User: The target is the peptidase inhibitor family I36 protein from Streptomyces.

Target sequence: MRVQLATLGSAAALVLALGTASAQPASAAPAAGWDRCPNGYFCIFDGVDGNGTIAWFRSGSPDLRGQSMDNRTSSYWNRNGDQWALYDGYNYGSGCFTVHSGARANLPSRFPSLDNVFSSLQKGGCG

Starting nanobody, numbered sequentially: QVQLQESGGGLVQPGGSLRLSCAASGTIFSRSFLGWYRQAPGKERELVASIGFKGKPYYAESVEGRFTISRDNVKNTLYLQMNSLKPEDTAMYYCRDESRESWGQGTQVTVSS

Structure prediction before any mutation:
Amino acid sequence: MRVQLATLGSAAALVLALGTASAQPASAAPAAGWDRCPNGYFCIFDGVDGNGTIAWFRSGSPDLRGQSMDNRTSSYWNRNGDQWALYDGYNYGSGCFTVHSGARANLPSRFPSLDNVFSSLQKGGCG
Amino acid sequence: QVQLQESGGGLVQPGGSLRLSCAASGTIFSRSFLGWYRQAPGKERELVASIGFKGKPYYAESVEGRFTISRDNVKNTLYLQMNSLKPEDTAMYYCRDESRESWGQGTQVTVSS
């Protein structure tokens, strides 16, 4: 299980008092959605809203099976400074979809025919 | 530059059919993901149908079974075959290159009631 513990850094003693933890956060939610995407990276997720399995990239992947994300992308967030291209074929083949820097979306609602279809991706747009 | 031009709209009776076309100049469709959207007066633009490069289509529930999206990658043309038209299908229809976020100018479809 990969759980982001970024919240621990600010645990001043006071957070302790709040151990309203007793309020057991409706059972600790899984790792936070979008914020798991590191600054400077292009991120893909197999769930919507940045949830589920994540993979992130600085240059790309010719074959998303290498990240266990082939045909599994359901959301993305481009925190990299460049545009990126997503392809529904391996090795940057077949169809191409450009994601501009800063763009973030859920595929099932925004681009439903693109949900779970991508097999490779790389920095640079579709040309 | 990418330019998209819709055609094939017009006035039709309920139950009739129309075939919309969207032609692209340049090489815009060679690897693009494509969609048809529509906007009725006073409503927001909504997705009607979309198609991936490998040809897998998606349809809005309101048109499934009546509309068929297709693409011809040699002619750089996107199509929407609209059958069993209803008055609620009246709208301006737009094609969109999803890969480049480009819109066409629109073609009016009016289903007389």
């Amino acid at each position: 299980m990969r759980v982001q513990l970024a919240t621990l850094g600010s645990a001043a003693a006071l957070v302790l008092a709040l151990g309203t933890a007793s309020a057991q956060p409706a059972s600790a939610a899984p790792a936070a959605g979008w914020d798991r995407c590191p600054n400077g990276y292009f991120c893909i997720f197999d769930g919507v809203d940045g949830n589920g399995t994540i993979a992130w990239f600085r240059s790309g992947s010719p074959d998303l099976r290498g990240q266990s994300m082939d045909n599994r992308t359901s959301s993305y967030w481009n925190r990299n400074g460049d545009q990126w291209a997503l392809y529904d074929g391996y090795n940057y083949g077949s169809g191409c979809f450009t994601v501009h820097s800063g763009a973030r979306a859920n595929l099932p609602s925004r681009f439903p025919s693109l949900d779970n279809v991508f097999s490779s991706l790389q920095k640079g747009g579709c040309g | 530059q990418v330019q998209l031009q819709e055609s094939g709209g017009g006035l039709v009776q309920p139950g009739g059919s129309l075939r919309l076309s969207c032609a692209a100049s340049g090489t815009i469709f060679s690897r693009s993901f494509l969609g048809w959207y529509r906007q009725a007066p006073g409503k927001e633009r909504e997705l009607v149908a979309s198609i991936g490069f490998k040809g897998k289509p998606y349809y809005a529930e309101s048109v499934e079974g009546r509309f068929t999206i297709s693409r011809d990658n040699v002619k750089n043309t996107l199509y929407l075959q609209m059958n069993s038209l209803k008055p609620e299908d009246t709208a301006m229809y737009y094609c969109r290159d999803e890969s480049r976020e480009s819109w066409g100018q629109g073609t009016q479809v009016t289903v007389s009631s």

Advisor: All structures and binding outcomes here are computed, not measured.

User: What does K54R do to the nanobody?

Advisor: It is expected to make a weaker binder, so the start remains the working design. In CDR2, K54 rests against target D88 and hydrogen-bonds to its backbone. Arginine keeps these contacts and adds hydrogen bonds to target N71, S119 and the V117 backbone, so the contacts don't explain the decline.

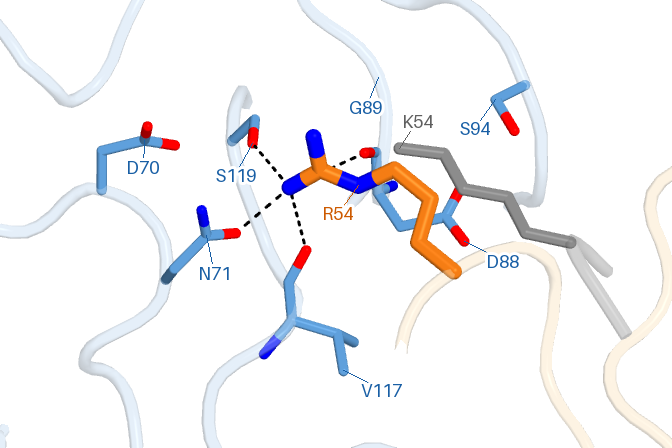
K54R near target N71, D88, V117 and S119, with the old side chain gray, the new one orange and target residues blue. The close-ups each come from a single predicted structure, whose polar contacts are dashed; the discussion ignores those that don't recur across predictions.

User: What about I28F/G52A/R100K?

Advisor: This candidate is expected to be a stronger binder and becomes the working design. F28 in CDR1 brushes target C126, where isoleucine had no lasting contact. G52 only grazed target S113, while alanine also reaches D88 and L114. In CDR3, K100 gives up arginine's faint contact with target G127. A closer fit may help, but the mutations share the credit.

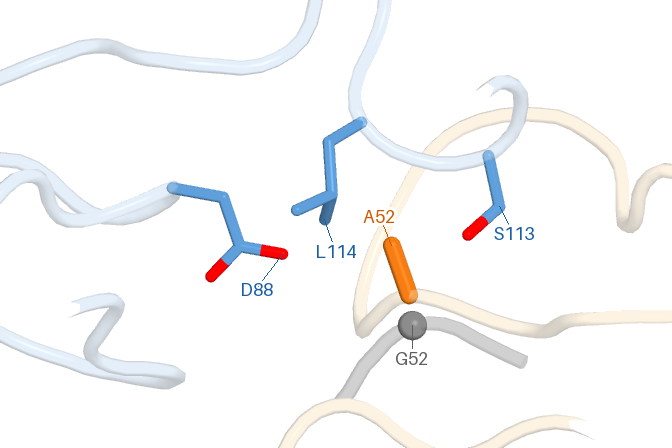
G52A beside target D88, S113 and L114.

User: And F33M?

Advisor: Predicted binding is weaker. F33 in CDR1 lies against target D88, G95, C96, F97, L114 and F118, a largely hydrophobic patch. Methionine keeps all but F97. In this setting, a flexible chain may fill the space less well than a flat ring.

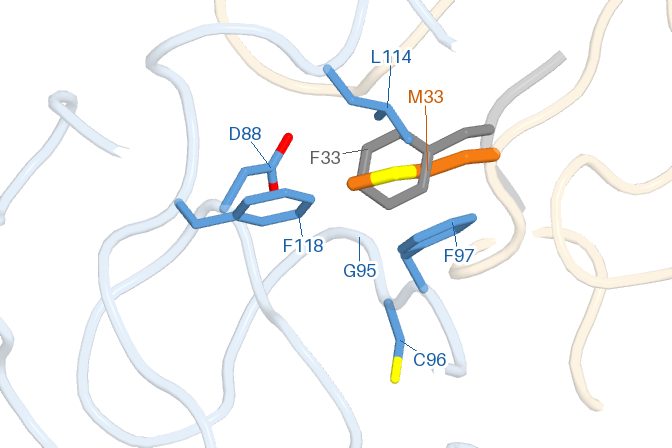
F33M among target D88, G95, C96, F97, L114 and F118.

User: How does F28E/F53L/S99D fare?

Advisor: A weaker binder is expected. E28 loses the touch on target C126. L53 keeps a backbone hydrogen bond to target D88, but its packing shifts from D88 and G95 to S94 and G95. D99 gains contacts with target F97 and T98, which apparently don't offset the cost of the combination.

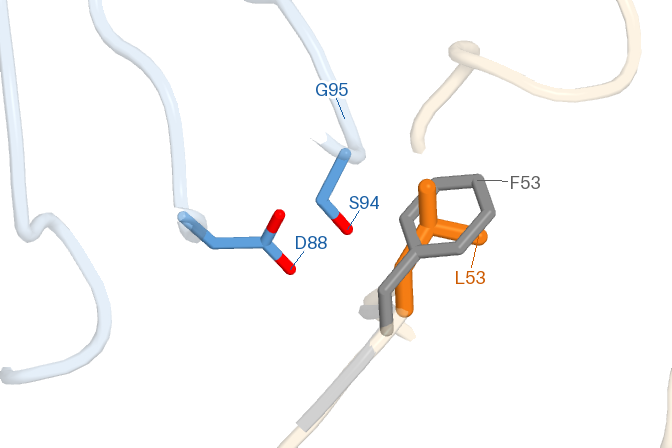
F53L near target D88, S94 and G95.

User: What happens with L34M/A52G/E98I?

Advisor: This too is expected to bind more weakly. Binder position 34 makes no lasting contact either way, and G52 loses alanine's light contacts. In CDR3, E98 lay against target F111, and isoleucine adds F97. That seems a good chemical match, so the cost may lie elsewhere.

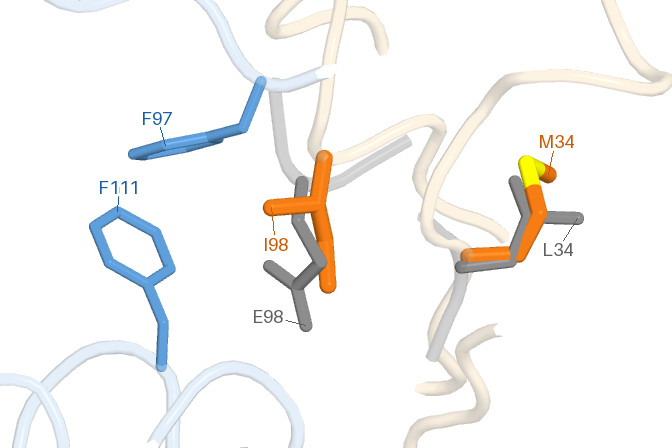
E98I and L34M, with target F97 and F111.

User: What about A52G alone?

Advisor: The prediction is a weaker binder. The light contacts with target D88, S113 and L114 disappear, and binder K54 loses its hold on target N71 and V117. Alanine's methyl group probably fills a small gap and steadies CDR2. This mutation could account for the previous result too.

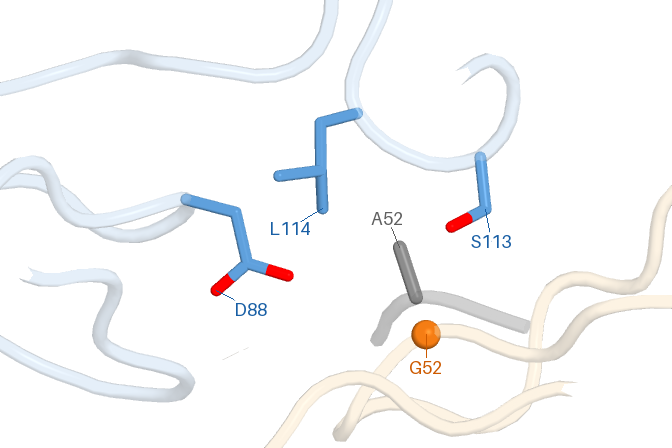
A52G beside target D88, S113 and L114.

User: And F33L/S50H/E101D?

Advisor: Expect a much weaker binder. L33 retains only target F97 and L114 from the ring's patch. H50 keeps serine's hydrogen bond to target S113 and adds packing there and on F111, while binder position 101 stays out of steady contact. Poorer coverage or crowding by histidine could be responsible.

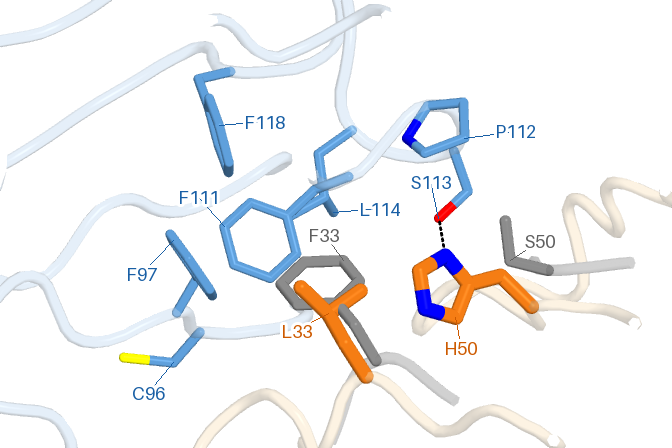
F33L and S50H, with target F97, F111, S113 and L114.

User: What does R31N/F53Y/E98Q do?

Advisor: It is expected to be a far weaker binder, with no reliable bound arrangement to inspect. In the working design, R31 of CDR1 leans on target Y87 and hydrogen-bonds to the backbone of Y92 and S94. Asparagine may be too short for that, though the accompanying mutations also alter interface residues.

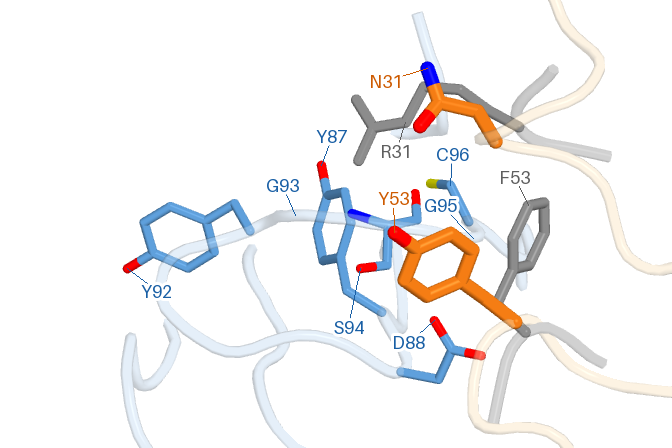
R31N and F53Y, with target Y87, D88, Y92, S94 and G95.

User: How about F28I/A52G/E101G?

Advisor: Predicted binding falls sharply. I28 loses target C126, G52 only grazes target S113, and binder F53 loses its backbone hydrogen bond to target D88. Neither residue at binder position 101 makes steady contact. A52G is already unfavorable alone, and the other mutations may add to its cost.

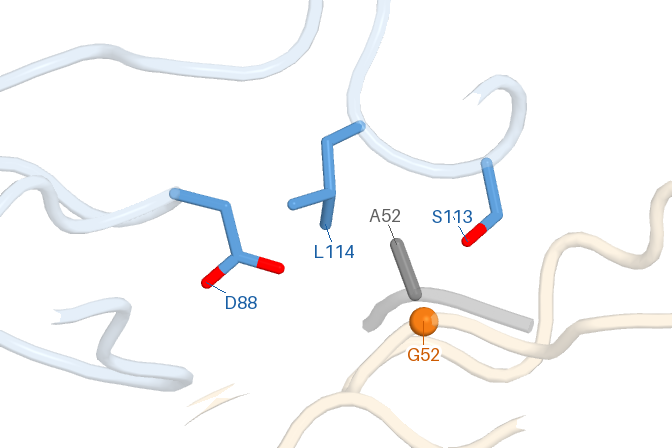
A52G with target D88, S113 and L114.

User: And A52K/Y58A/S99D?

Advisor: A much weaker binder is expected, and its placement is too uncertain to read contacts from. Lysine may not fit alanine's small space, and Y58A removes a CDR2 ring that covered target P112 and S113. S99D also puts a charge beside the backbone of target T98.

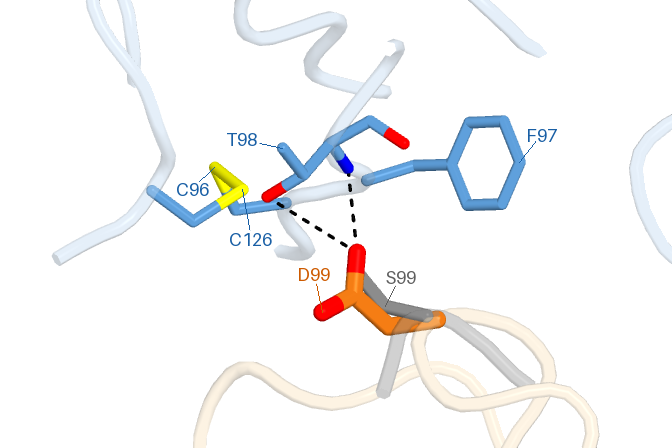
S99D near target C96, F97, T98 and C126.

User: What about F53S/R96K/E101N?

Advisor: This candidate is expected to bind more weakly. S53 trades the ring's packing for hydrogen bonds to target D88 and the G95 backbone, while binder K54 lets go of target N71 and V117, suggesting a less settled CDR2. K96, like arginine, leaves a positive charge near target R110. N101 makes no lasting contact.

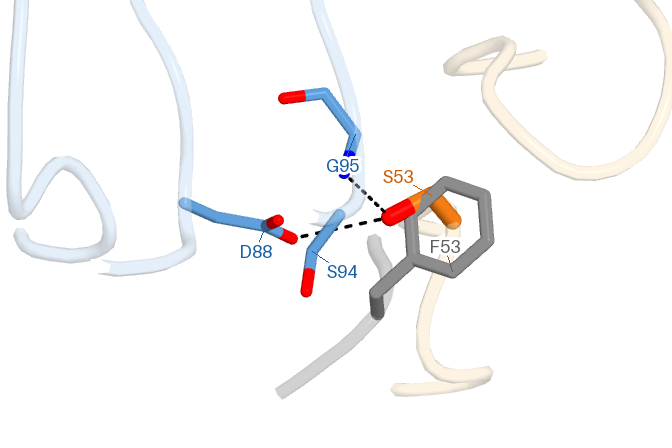
F53S near target D88, S94 and G95.

User: How does F33N/F53Y/S99T do?

Advisor: It is predicted to be a far weaker binder, and no dependable complex emerges. N33 puts a polar group where a ring met hydrophobic residues, while Y53 and T99 add bulk at the interface. Their separate effects are unknown.

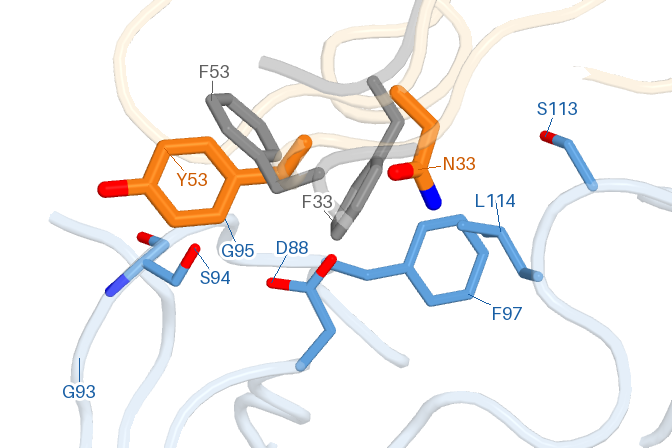
F33N and F53Y laid onto the earlier design's pose, near target D88, G95, F97 and L114.

User: And F33S/F53N/E101I?

Advisor: Expected binding is about the same, and the working design stays. S33 keeps only target L114, while N53 hydrogen-bonds to target S94 and rests on G95. I101 grazes target H100, and binder S99 gains contacts with target T98 and H100. These gains may compensate, but the contacts don't readily explain why losing both rings is tolerated.

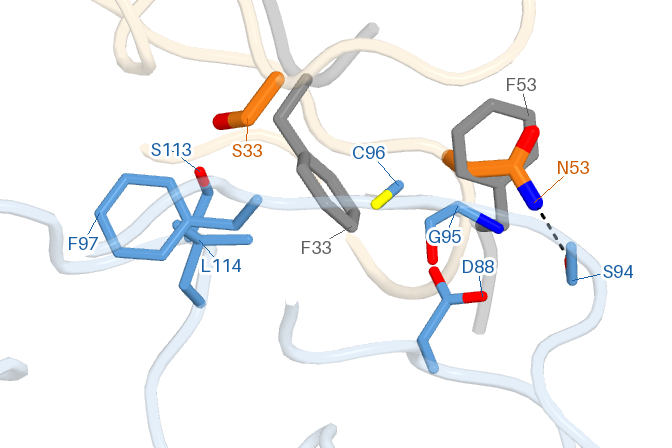
F33S and F53N, with target S94, G95, F97 and L114.

User: What does G55S do?

Advisor: It is expected to give a stronger binder, and it joins the working design. Glycine made no lasting contact from this CDR2 position, whereas serine hydrogen-bonds to the backbone of target S113. Binder E101 also gains a hydrogen bond to target H100. These additions seem to outweigh the loss of F53's backbone bond to target D88 and Y58's packing on target S113.

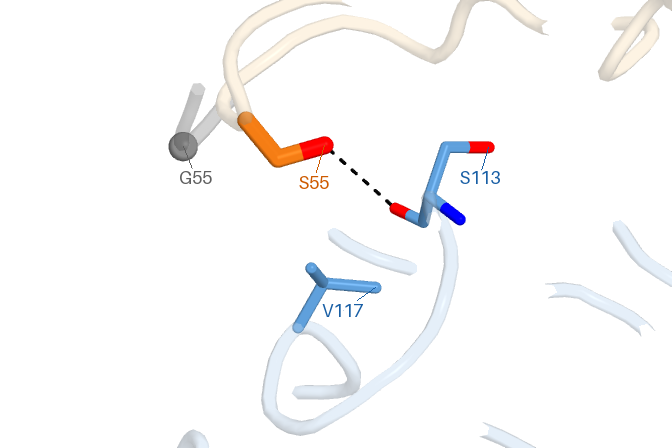
G55S near target S113 and V117.

User: What about F28I/F33L/L34F?

Advisor: A far weaker binder is expected. F28 now lies against target C96 and C126, and isoleucine loses both. L33 again keeps only target F97 and L114, while F34 makes no steady contact. The reduced CDR1 packing is a plausible cause.

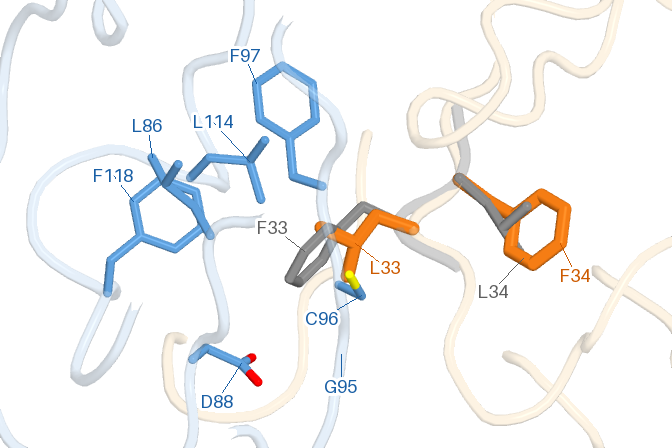
F33L and L34F, with target D88, G95, C96, F97, L114 and F118.

User: And F28Y/S55L/R96K?

Advisor: Binding is predicted to be much weaker. Y28 loses target C96 and C126 despite keeping a ring, and leucine has no hydroxyl for S55's bond to target S113. K96 loses a faint touch on target F111, and binder E101 releases target H100. Any of these losses could contribute.

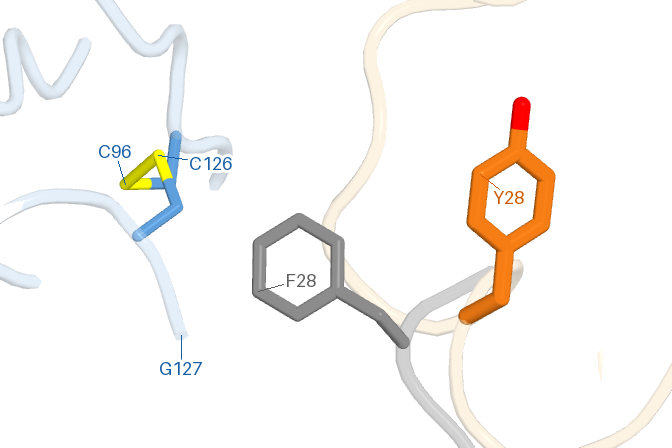
F28Y near target C96, C126 and G127.

User: How about S55M/E98G/K100Y?

Advisor: This is expected to be a much weaker binder, with no trustworthy pose. The mutations remove side chains that hydrogen-bonded to the target backbone, S55 at S113 and K100 at C126, along with the one covering target F111. The combined loss may leave too little support.

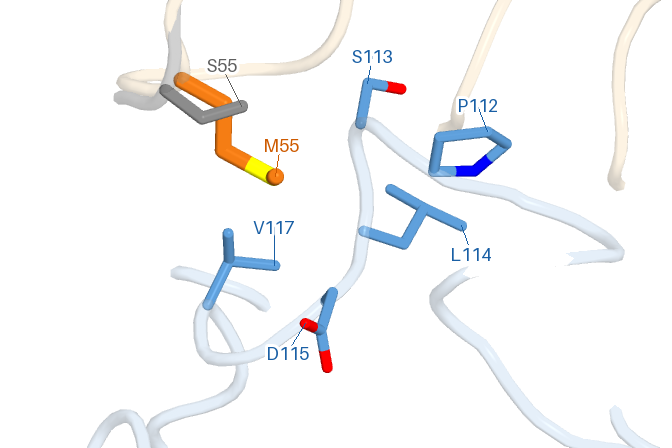
S55M laid onto the earlier design's pose, near target P112, S113, L114 and V117.

User: What happens with L34F/E98I/E101G?

Advisor: A far stronger binder is expected, and this candidate becomes the working design. I98 packs against target F97 as well as F111, plausibly suiting those rings better than charged glutamate. F34 makes no lasting contact, G101 gives up the bond to target H100, and binder K100 gains packing on target C126. Each mutation has appeared in a candidate predicted to be weaker, so context matters and none earns sole credit.

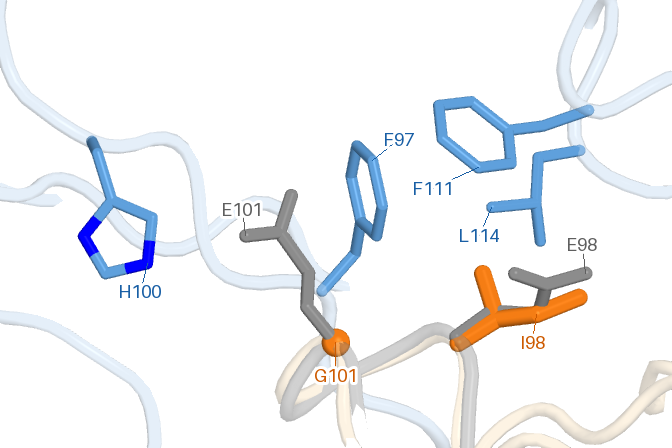
E98I and E101G, with target F97, H100, F111 and L114.

User: And S50A/R96Y/I98L?

Advisor: Predicted binding is far weaker. A50 loses the hydrogen bond to target S113, L98 keeps target F111 but not F97, and binder K100 stops packing on target C126. Y96 removes the positive charge near target R110 but makes no steady contact. Any relief from repulsion seems to be outweighed.

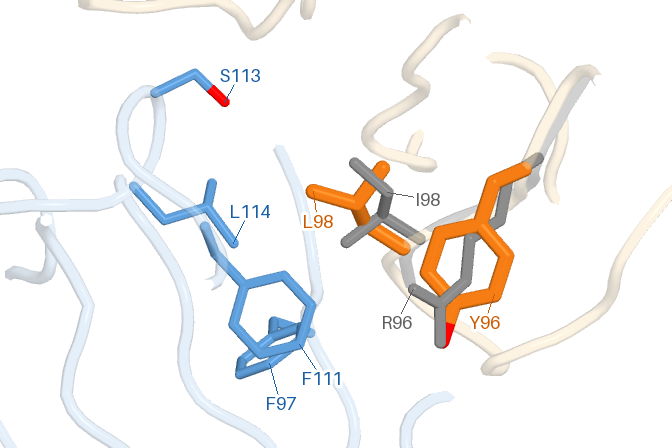
I98L and R96Y, with target F97, F111, S113 and L114.

User: Which design is best overall?

Advisor: The one carrying I28F/L34F/G52A/G55S/E98I/R100K/E101G. It is expected to be a far stronger binder than the start, and its interface is modelled with confidence.

Its sequence: QVQLQESGGGLVQPGGSLRLSCAASGTFFSRSFFGWYRQAPGKERELVASIAFKSKPYYAESVEGRFTISRDNVKNTLYLQMNSLKPEDTAMYYCRDISKGSWGQGTQVTVSS

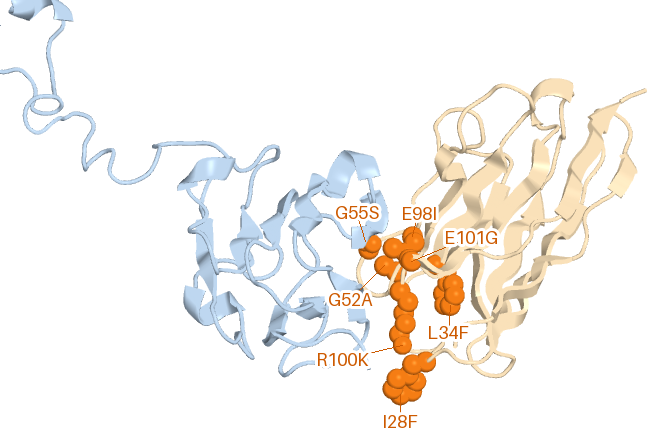
The whole final complex, target pale blue and binder pale orange, with side chains that differ from the start as orange spheres.

User: What does this target want from a binder?

Advisor: The predictions favor hydrophobic cover around target F97, F111 and L114, supplied by binder F33 and I98, with L47 and Y58 resting on target P112 and F53 on D88 and G95. Around that, they favor hydrogen bonds to the target backbone: long R31 reaches Y92 and S94, K54 reaches D88 and V117, S99 pairs with C96 and T98, and K100 reaches G127.

Near target S113 they favor small side chains, with alanine at binder position 52 and serine at 50 and 55. Single mutations support A52 and S55 over glycine, K54 over arginine and F33 over methionine. The other preferences, including F28, F34 and G101, rest on combinations and are less certain.

The predictions argue against bulky residues at binder positions 52 and 55, leucine at 33 or 98, and shortening R31, though these were seen only in combinations. Replacing F33 usually goes with weaker predicted binding, F33S/F53N/E101I being the exception. As K54R shows, extra hydrogen bonds alone need not make a design better.